# Fitting an antibody to an IraD/Gp25-like protein

A surface of small side chains and exposed backbone gives an antibody little to grip. A binder has to lie close against it, pair with its polar groups and use whatever larger hydrophobic residues are available. This site, on an IraD/Gp25-like domain-containing protein from Comamonadaceae, posed that problem: strands bearing alanine, glycine and phenylalanine, bordered by loops and charged residues. All structures and binding outcomes described here came from computation, not from experiment.

Target sequence: MMNVKTGRRLDYSAHISQSITDILTTPIGSRLMRRGYGSFIPQLIDQPMTDANILRLQAATAQAIMKHEPRTRLTRAALAFDASGRAVMQIERKDRGQASTRRQNISIQPGAGT

Starting antibody Fv: VH: QVQLQQSDAELVKPGASVKISCKASGYTFTKYYMHWAKQKPEQGLEWIGYIDPKNGYAKYNEKFKGKATLTADKSSSTAYMQLNSLTSEDSAVYFCKRLDLGHWGQGTTLTVSS VL: DIQMTQSPASLSVSVGETVTITCRASENVFDFLAWYQQKQGKSPQLLVYAADELFDGVPSRFSGSGSGTQYSLKINSLQSEDFGSYYCQHYRNFRYTFGGGTRLEIK

A model of the two together, with the target as the first chain:
């Protein structure tokens, strides 16, 4: 069944992915028109990577998505470095109106070494 | 161009301590975690821990807590691993590696012999 | 800790054969899984990361697959330079565990 709905789901999922990336990489308080928007991830990723901080990063991810992206629900999260040595949050999410979960990788560390 | 040059092989007595060095070149030392691994001749690899050279935070595999101490010297771009209270079970090749998975030191052979 | 069970422990094969090595994780590792080749007397060399991403410069006869807790490394048309040891490793949540290794011998 390929139709306008399928195409809309692809656009829908891509838009959710873009929104999640923006939410997780935006420091809370950094948007003048939306000071509550974003997450604590930019603050947390600069701290030592203790087991406690890894849990805080995962919790901050869940909390920020729950607060700012109602079209999806987080089901799983894991953190690692990618091949270039940057921190990546991998999530699994269930988008409203889709039958299966979707995986997304989000680079949560700034590019040119802040 | 990235190079990780480890110190020479060591022959030591049981009960002693040893400090193995890993000098980094060809990249910004503080931007990447430095990992250490152990390999016995007829056995596989074991992860020991890593150090964040930027802030000195080290995280250890539980098996190596109390055995290994990781440090880093930013001024010389050198990571160190000290092994304490050596026994014959510590005889192995020890590697440093950069977190990005692709860059390993050449290995340092430690022989603990009475 | 996440345990990594690698099989087989050793394997004797002829040049030109296709080889599959498997790695099972005790928990989901989110495709944060790497494969290494180690020649005797040398450091390990990265072959595959992220379960199925081929590292730069690695021949295309190597491929990784799998998800969740089950992963495989496949070597098509084995060549004489492919003998050595192979290790899987997870790197989920800044924790690291290697598999027990597979010794690949050329018959």
């Amino acid at each position: 069944m390929m139709n306008v709905k399928t195409g809309r789901r692809l656009d829908y999922s891509a838009h959710i992915s873009q929104s999640i990336t923006d939410i997780l990489t935006t420091p809370i308080g950094s948007r003048l028109m939306r000071r509550g928007y974003g997450s604590f991830i930019p603050q947390l990723i600069d701290q030592p990577m203790t087991d406690a901080n890894i849990l805080r990063l995962q919790a901050a991810t869940a909390q920020a998505i729950m607060k700012h992206e109602p079209r999806t629900r987080l089901t799983r999260a894991a953190l690692a470095f990618d091949a270039s040595g940057r921190a990546v949050m991998q999530i699994e999410r269930k988008d409203r109106g889709q039958a299966s979960t979707r995986r997304q990788n989000i680079s949560i560390q700034p590019g040119a070494g802040t | 161009q990235v190079q990780l040059q480890q110190s020479d092989a060591e022959l030591v007595k049981p009960g002693a301590s040893v400090k193995i060095s890993c000098k980094a070149s060809g990249y910004t030392f503080t931007k990447y975690y430095m990992h250490w691994a152990k390999q016995k001749p007829e056995q596989g690899l074991e992860w020991i821990g890593y150090i964040d050279p930027k802030n000195g935070y080290a995280k250890y595999n539980e098996k190596f807590k109390g055995k290994a101490t990781l440090t880093a010297d930013k001024s010389s771009s050198t990571a160190y691993m000290q092994l304490n209270s050596l026994t014959s079970e510590d005889s192995a090749v020890y590697f440093c590696k950069r977190l990005d998975l692709g860059h390993w030191g050449q290995g340092t052979t430690l022989t603990v012999s009475s | 800790d996440i345990q990594m069970t690698q099989s087989p422990a050793s394997l004797s094969v002829s040049v030109g054969e296709t080889v599959t090595i498997t790695c099972r994780a005790s928990e989901n590792v989110f495709d944060f899984l790497a494969w290494y080749q180690q020649k005797q007397g040398k450091s390990p060399q990265l072959l595959v990361y992220a379960a199925d991403e081929l590292f730069d410069g690695v021949p295309s006869r190597f491929s990784g697959s799998g998800s969740g807790t089950q992963y495989s490394l496949k070597i098509n048309s084995l060549q004489s330079e492919d003998f050595g040891s192979y290790y899987c490793q997870h790197y989920r949540n800044f924790r690291y565990t290697f598999g027990g290794g597979t010794r690949l011998e050329i018959k």

Numbering runs sequentially along each chain and follows no antibody scheme. Antibody residues carry the label VH or VL, and unlabelled residues belong to the target. Each round was compared with the parent sequence, meaning the best design up to that point.

## Round 1: VH L99R + VL R92N

VH Leu99, in CDR-H3, packed against Phe81, while VL Arg92, in CDR-L3, rested on Ala78. The pair of mutations was predicted to improve binding and became the parent sequence.

VH Arg99 kept the Phe81 contact and reached Gly85, hydrogen bonding to its backbone. VL Asn92 only grazed Ala78 and Leu79, and VH Leu101 gained contact with Ala83. Arginine combines a hydrocarbon stem with a polar tip, which plausibly suited an aromatic ring beside exposed backbone, although the two mutations were not tested separately.

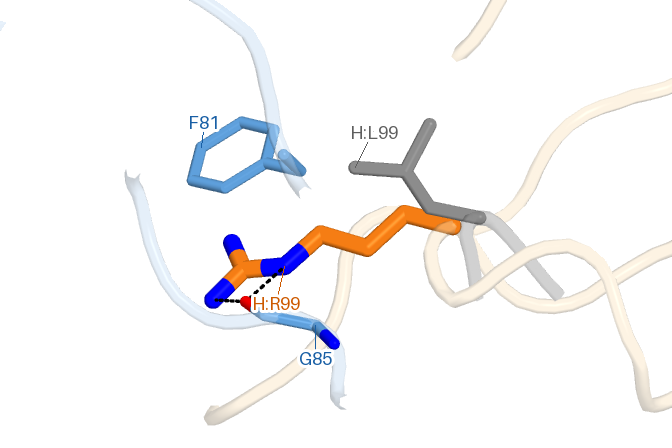
VH L99R beside target Phe81 and Gly85, with the old side chain in gray, the new one in orange and target residues in blue. Only one of the repeated predictions is pictured each time, with dashes for its possible hydrogen bonds; the text follows the consensus of the predictions, so the two can differ.

## Round 2: VH R99W + VL N93H

VH Arg99 spanned Phe81 and Gly85. VL Asn93 touched Ile54 and hydrogen bonded to the backbone of Leu79. The variant scored far below the parent sequence.

No reliable bound structure emerged. Rigid rings may have fitted poorly where polar side chains had met the target's backbone, but either mutation could have been responsible.

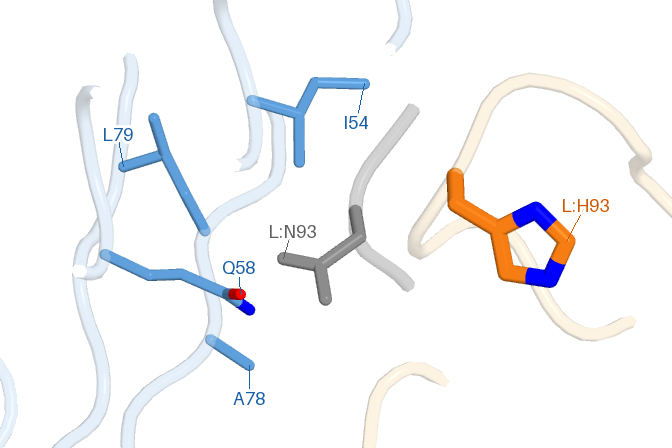
VL N93H, overlaid on the earlier pose, with target Ile54, Gln58, Ala78 and Leu79.

## Round 3: VL F32I + VL Y91W

VL Phe32, in CDR-L1, covered Ala78, Leu79, Ala80, Val88 and Gln90, and VL Tyr91, in CDR-L3, also lay on Ala80. The calculation strongly disfavored this combination.

The antibody could not be placed with confidence. Trading one ring for a branched side chain while enlarging its neighbor probably spoiled the fit over these small residues.

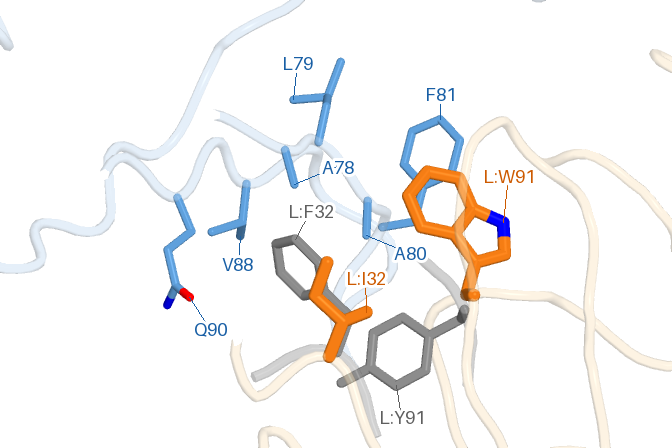
VL F32I + VL Y91W, superimposed on the earlier pose, near target Ala78 to Phe81, Val88 and Gln90.

## Round 4: VL Y91L

This mutation exchanged only the tyrosine over Ala80 for leucine. It was predicted to impair binding severely.

The model gave no dependable binding geometry. Leucine is hydrophobic too, so the result suggested that the tyrosine's shape or hydroxyl mattered more than its modest contact implied.

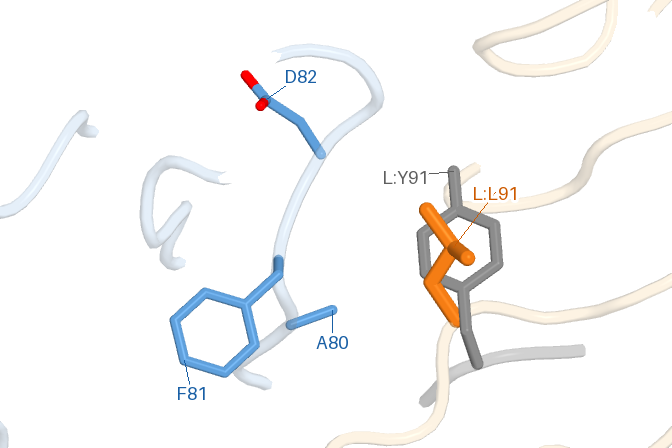
VL Y91L, laid onto the earlier pose, beside target Ala80, Phe81 and Asp82.

## Round 5: VH Y33R + VL D31S

VH Tyr33, in CDR-H1, packed against Met49 and Phe81, and VL Asp31 formed a salt bridge with Arg103. By the score, the variant was greatly inferior.

Its placement on the target was uncertain. The mutations put a charge against a hydrophobic patch and removed an ion pair, and either change might have been costly.

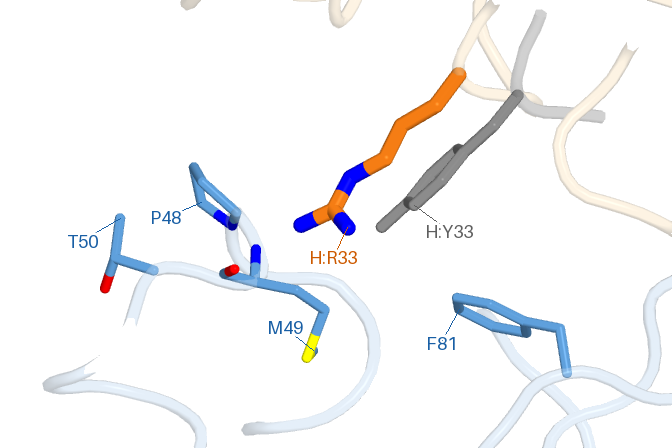
VH Y33R with target Pro48, Met49, Thr50 and Phe81.

## Round 6: VH R99Q

Glutamine replaced the arginine that touched Phe81 and bonded to Gly85. The variant scored about level with the parent sequence, which was retained.

VH Gln99 preserved both the Phe81 packing and the hydrogen bond to Gly85, while VH Leu101 added a backbone hydrogen bond with Ala83. A positive charge therefore seemed dispensable here, given a side chain with enough reach and a hydrogen-bond donor.

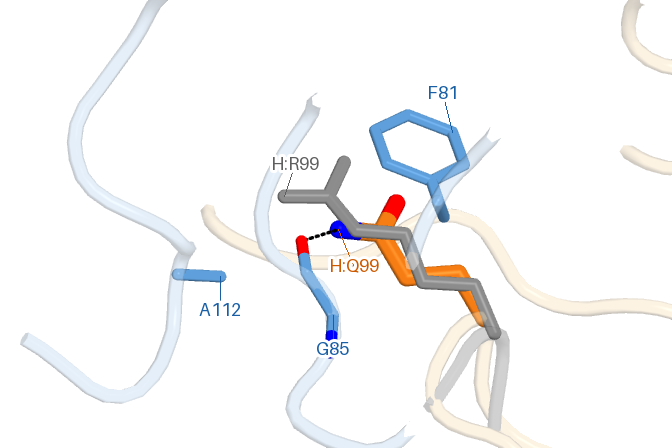
VH R99Q near target Phe81, Gly85 and Ala112.

## Round 7: VL E53K

VL Glu53, in CDR-L2, had no persistent contact with the target, and lysine reversed its charge. The calculation favored the mutation, so it entered the parent sequence.

VL Lys53 made no lasting contact either, and VL Phe30 lost its packing on Ala77. The contacts did not explain the gain. Longer-range electrostatics or an effect on the loop itself were possibilities.

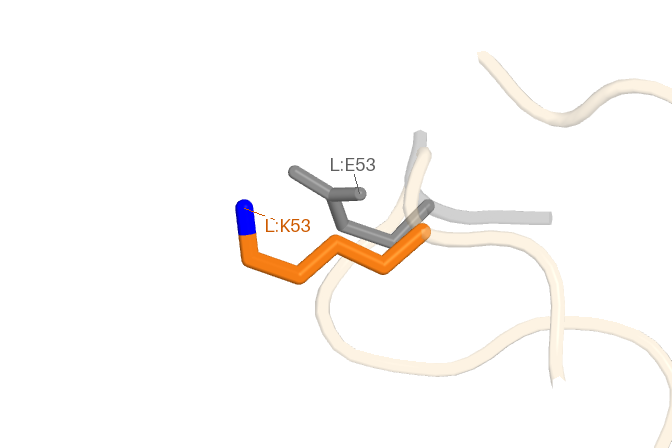
VL E53K, with no target residue near enough to be drawn.

## Round 8: VH D100Y + VL D31Q + VL N93L

VH Asp100 lay against Ser84, VL Asp31 paired with Arg103, and VL Asn93 bonded to the Leu79 backbone. Together, the replacements were predicted to destabilize the complex greatly.

No trustworthy structure resulted. Glutamine cannot form a salt bridge and a leucine side chain cannot hydrogen bond, so lost polar pairing was a plausible cause, as was the added bulk near Ser84.

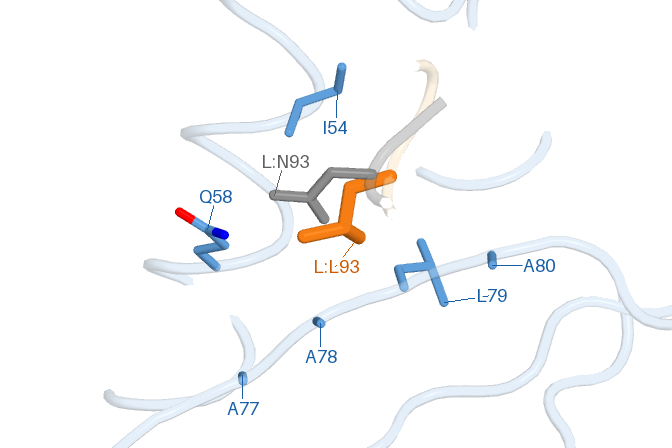
VL N93L, overlaid on the earlier pose, with target Ile54, Gln58 and Ala77 to Ala80.

## Round 9: VH Y32R + VL F32M + VL N93Q

VH Tyr32 only brushed Ser84 and Gly85. VL Phe32 covered the patch around Ala80, and VL Asn93 held the Leu79 backbone. This variant scored below the parent sequence.

VH Arg32 packed on Gly85 and hydrogen bonded to the Ser84 backbone. However, VL Met32 merely skimmed the target, and VL Gln93 lost the bonds to Leu79. VH Tyr33 also left Phe81, and VL Tyr91 left Ala80. The looser fit apparently outweighed the new bonding.

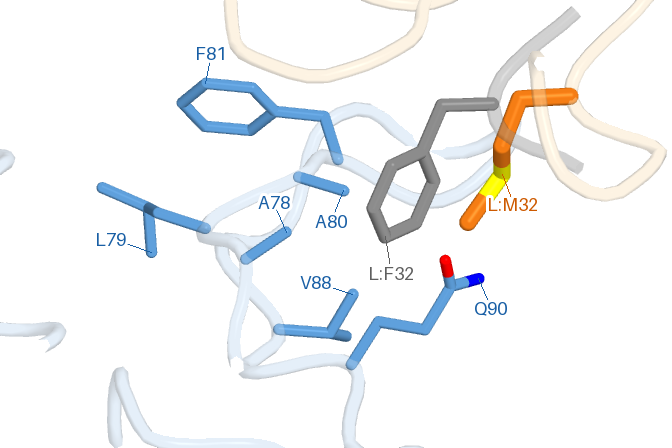
VL F32M beside target Ala78 to Phe81, Val88 and Gln90.

## Round 10: VL Y91V

Valine, a short branched residue, took the place of the tyrosine on Ala80. The mutation was predicted to impair binding.

VL Val91 touched Phe81 instead. VL Phe32 moved off Ala78 and Leu79 toward Asn105, VH Tyr33 lost Phe81, and VL Glu27 gained a salt bridge with Arg76. The tyrosine may have helped position neighboring rings, a job neither aliphatic replacement could do. Why valine cost less than leucine was unclear.

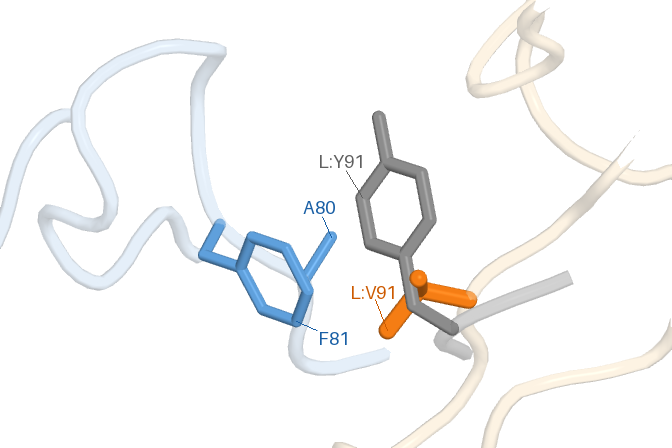
VL Y91V next to target Ala80 and Phe81.

## Round 11: VH Y33K + VL Y91G

Both mutations removed tyrosines, one lying on Met49 and Phe81 and the other on Ala80. The design was far inferior by the score.

The calculation found no convincing way to seat it. Losing both rings probably removed much of the central packing, though the earlier single mutations suggested that the VL change alone could have done harm.

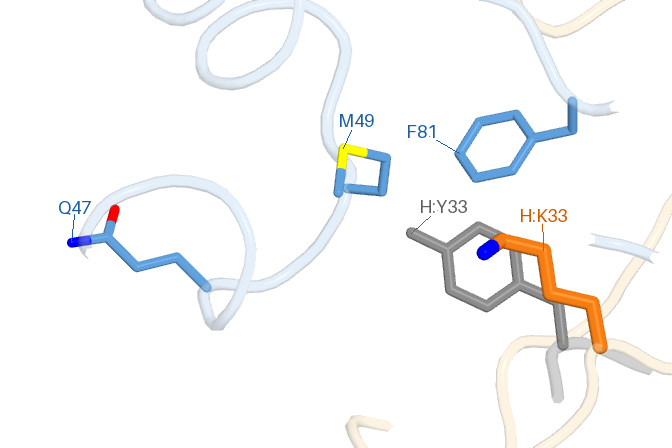
VH Y33K with target Gln47, Met49 and Phe81.

## Round 12: VH Y32D + VH R99L

VH Tyr32 lightly touched Ser84 and Gly85, while VH Arg99, here returned to leucine, packed on Phe81 and bonded to Gly85. The pair was heavily disfavored by the calculation.

VH Leu99 kept the packing but lost the hydrogen bond, and VH Asp32 scarcely reached Gly85. VL Asn93 gained a hydrogen bond to Gln58. The result fitted a role for a donor at VH position 99, but an aspartate without a charged partner may also have contributed.

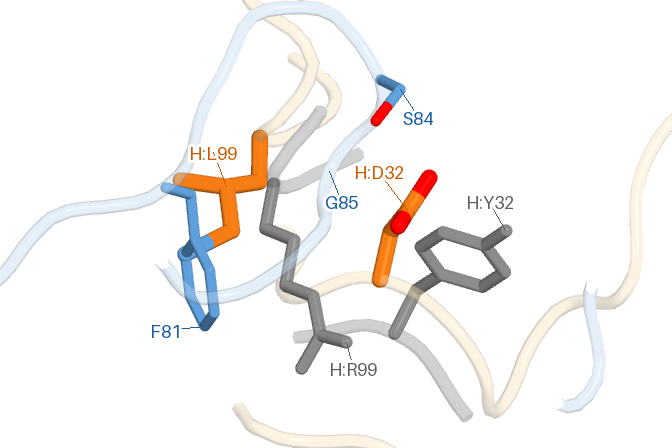
VH Y32D + VH R99L near target Phe81, Ser84 and Gly85.

## Round 13: VH Y32F + VH G102Y + VL F94P

VH Tyr32 was in marginal contact with Ser84 and Gly85, and VH Gly102, in CDR-H3, had no steady partner. VL Phe94, in CDR-L3, packed broadly on Met49, Ile54, Leu79 and Phe81. The triple mutant was superior by the score and became the parent sequence.

The antibody shifted on the target. VH Phe32 settled on Gly85, VH Tyr102 packed on Ser84, and VH Leu101 formed a backbone hydrogen bond with Ala83. VL Pro94 retained only Phe81, VL Tyr91 reached Asp82, and VL Phe32 gained Asn105, while VL Phe30 released Ala78 and Gln90. A closer fit around Ala83 to Gly85 may have repaid these losses, but no single mutation could be credited.

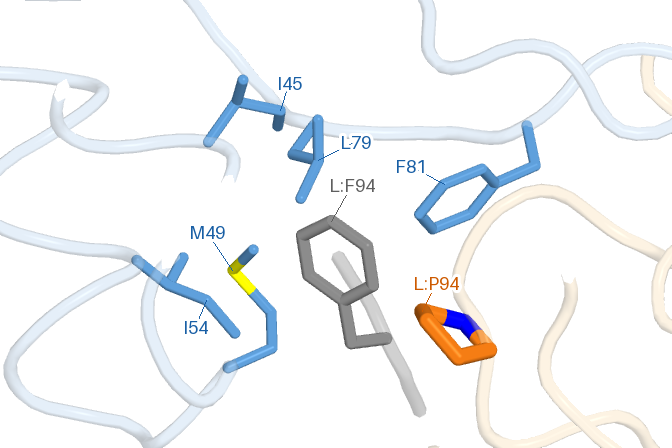
VL F94P with target Ile45, Met49, Ile54, Leu79 and Phe81.

## Round 14: VH R99N + VL F32P

VH Arg99 still bridged Phe81 and Gly85, and VL Phe32 now lay on Ala80, Gln90 and Asn105. Mutating both was predicted to destabilize the complex.

VH Asn99 hydrogen bonded to Gly85 but no longer packed on Phe81. VL Pro32 made only glancing contact with Ala80 and Gln90, and VL Asn92 lost a hydrogen bond to Gln90. Although VH Tyr102 gained a bond to Ser84 and VL Tyr91 touched Phe81, the shorter side chains probably gave up too much packing.

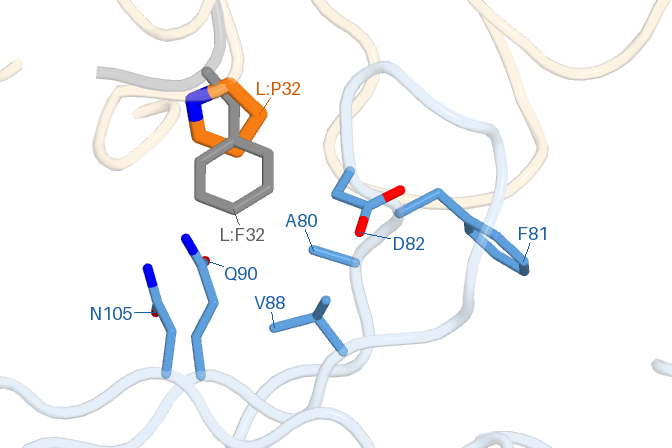
VL F32P beside target Ala80 to Asp82, Val88, Gln90 and Asn105.

## Round 15: VL P94K

Lysine replaced the proline resting on Phe81. This variant scored far below the parent sequence.

VL Lys94 found no stable partner. VH Tyr33 moved from Phe81 to Met49, VH Tyr57 lost Met49, and VL Phe32 lost Asn105. A flexible, charged side chain likely suited this hydrophobic spot less well than the ring of proline or phenylalanine.

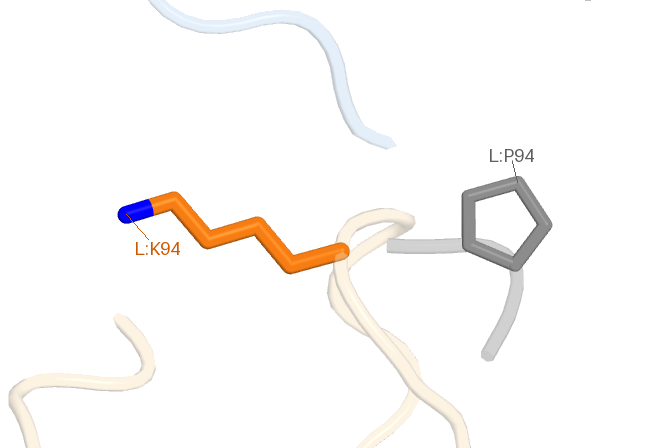
VL P94K, with the earlier antibody laid onto the new pose and no target residue close enough to be drawn.

## The resulting design

The best design came from round 13 and carried VH Y32F + L99R + G102Y and VL E53K + R92N + F94P. It scored far above the starting antibody, and its interface was predicted with confidence.

Final sequence: VH: QVQLQQSDAELVKPGASVKISCKASGYTFTKFYMHWAKQKPEQGLEWIGYIDPKNGYAKYNEKFKGKATLTADKSSSTAYMQLNSLTSEDSAVYFCKRRDLYHWGQGTTLTVSS VL: DIQMTQSPASLSVSVGETVTITCRASENVFDFLAWYQQKQGKSPQLLVYAADKLFDGVPSRFSGSGSGTQYSLKINSLQSEDFGSYYCQHYNNPRYTFGGGTRLEIK

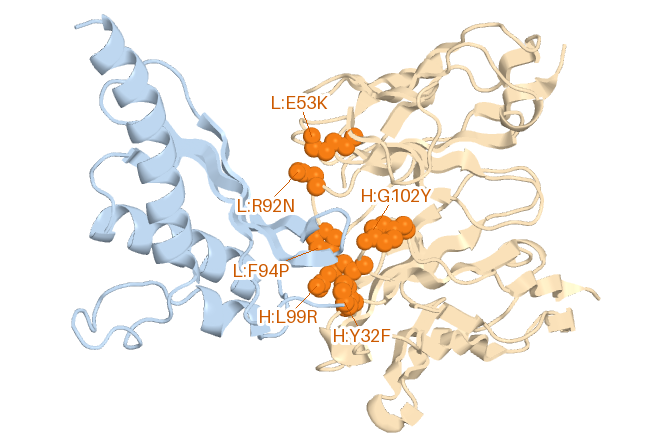
The whole final complex, with the target in pale blue, the antibody in pale orange and side chains that differ from the start as orange spheres.

## What the predictions favored at this site

The modelled interface centered on Ala80 to Gly85. Phe81 was surrounded by VH Tyr33, VH Arg99 and VL Pro94. The predictions favored a long hydrogen-bond donor at VH position 99, either arginine or glutamine, able to touch Phe81 and bond to Gly85. They also favored tyrosine at VL position 91 and a nonpolar ring at VL position 94. Aromatic rings covered the small residues: VL Phe32 on Ala80, VH Tyr102 on Ser84 and VH Phe32 on Gly85.

Around this center, VH Tyr57 covered Pro48 to Thr50, and VL Asn92 hydrogen bonded to Gln90. Salt bridges joined VH Lys54 to Asp46, VH Lys59 to Asp51 and VL Asp31 to Arg103, though none was tested in isolation. Lysine was preferred over glutamate at VL position 53 without any direct contact.

The clearest changes to avoid were leucine or valine at VL position 91 and lysine at VL position 94. The calculations also disfavored every design that put a positive charge at VH position 33 or replaced VL Asp31, Phe32 or Asn93, but those warnings came only from combined mutations.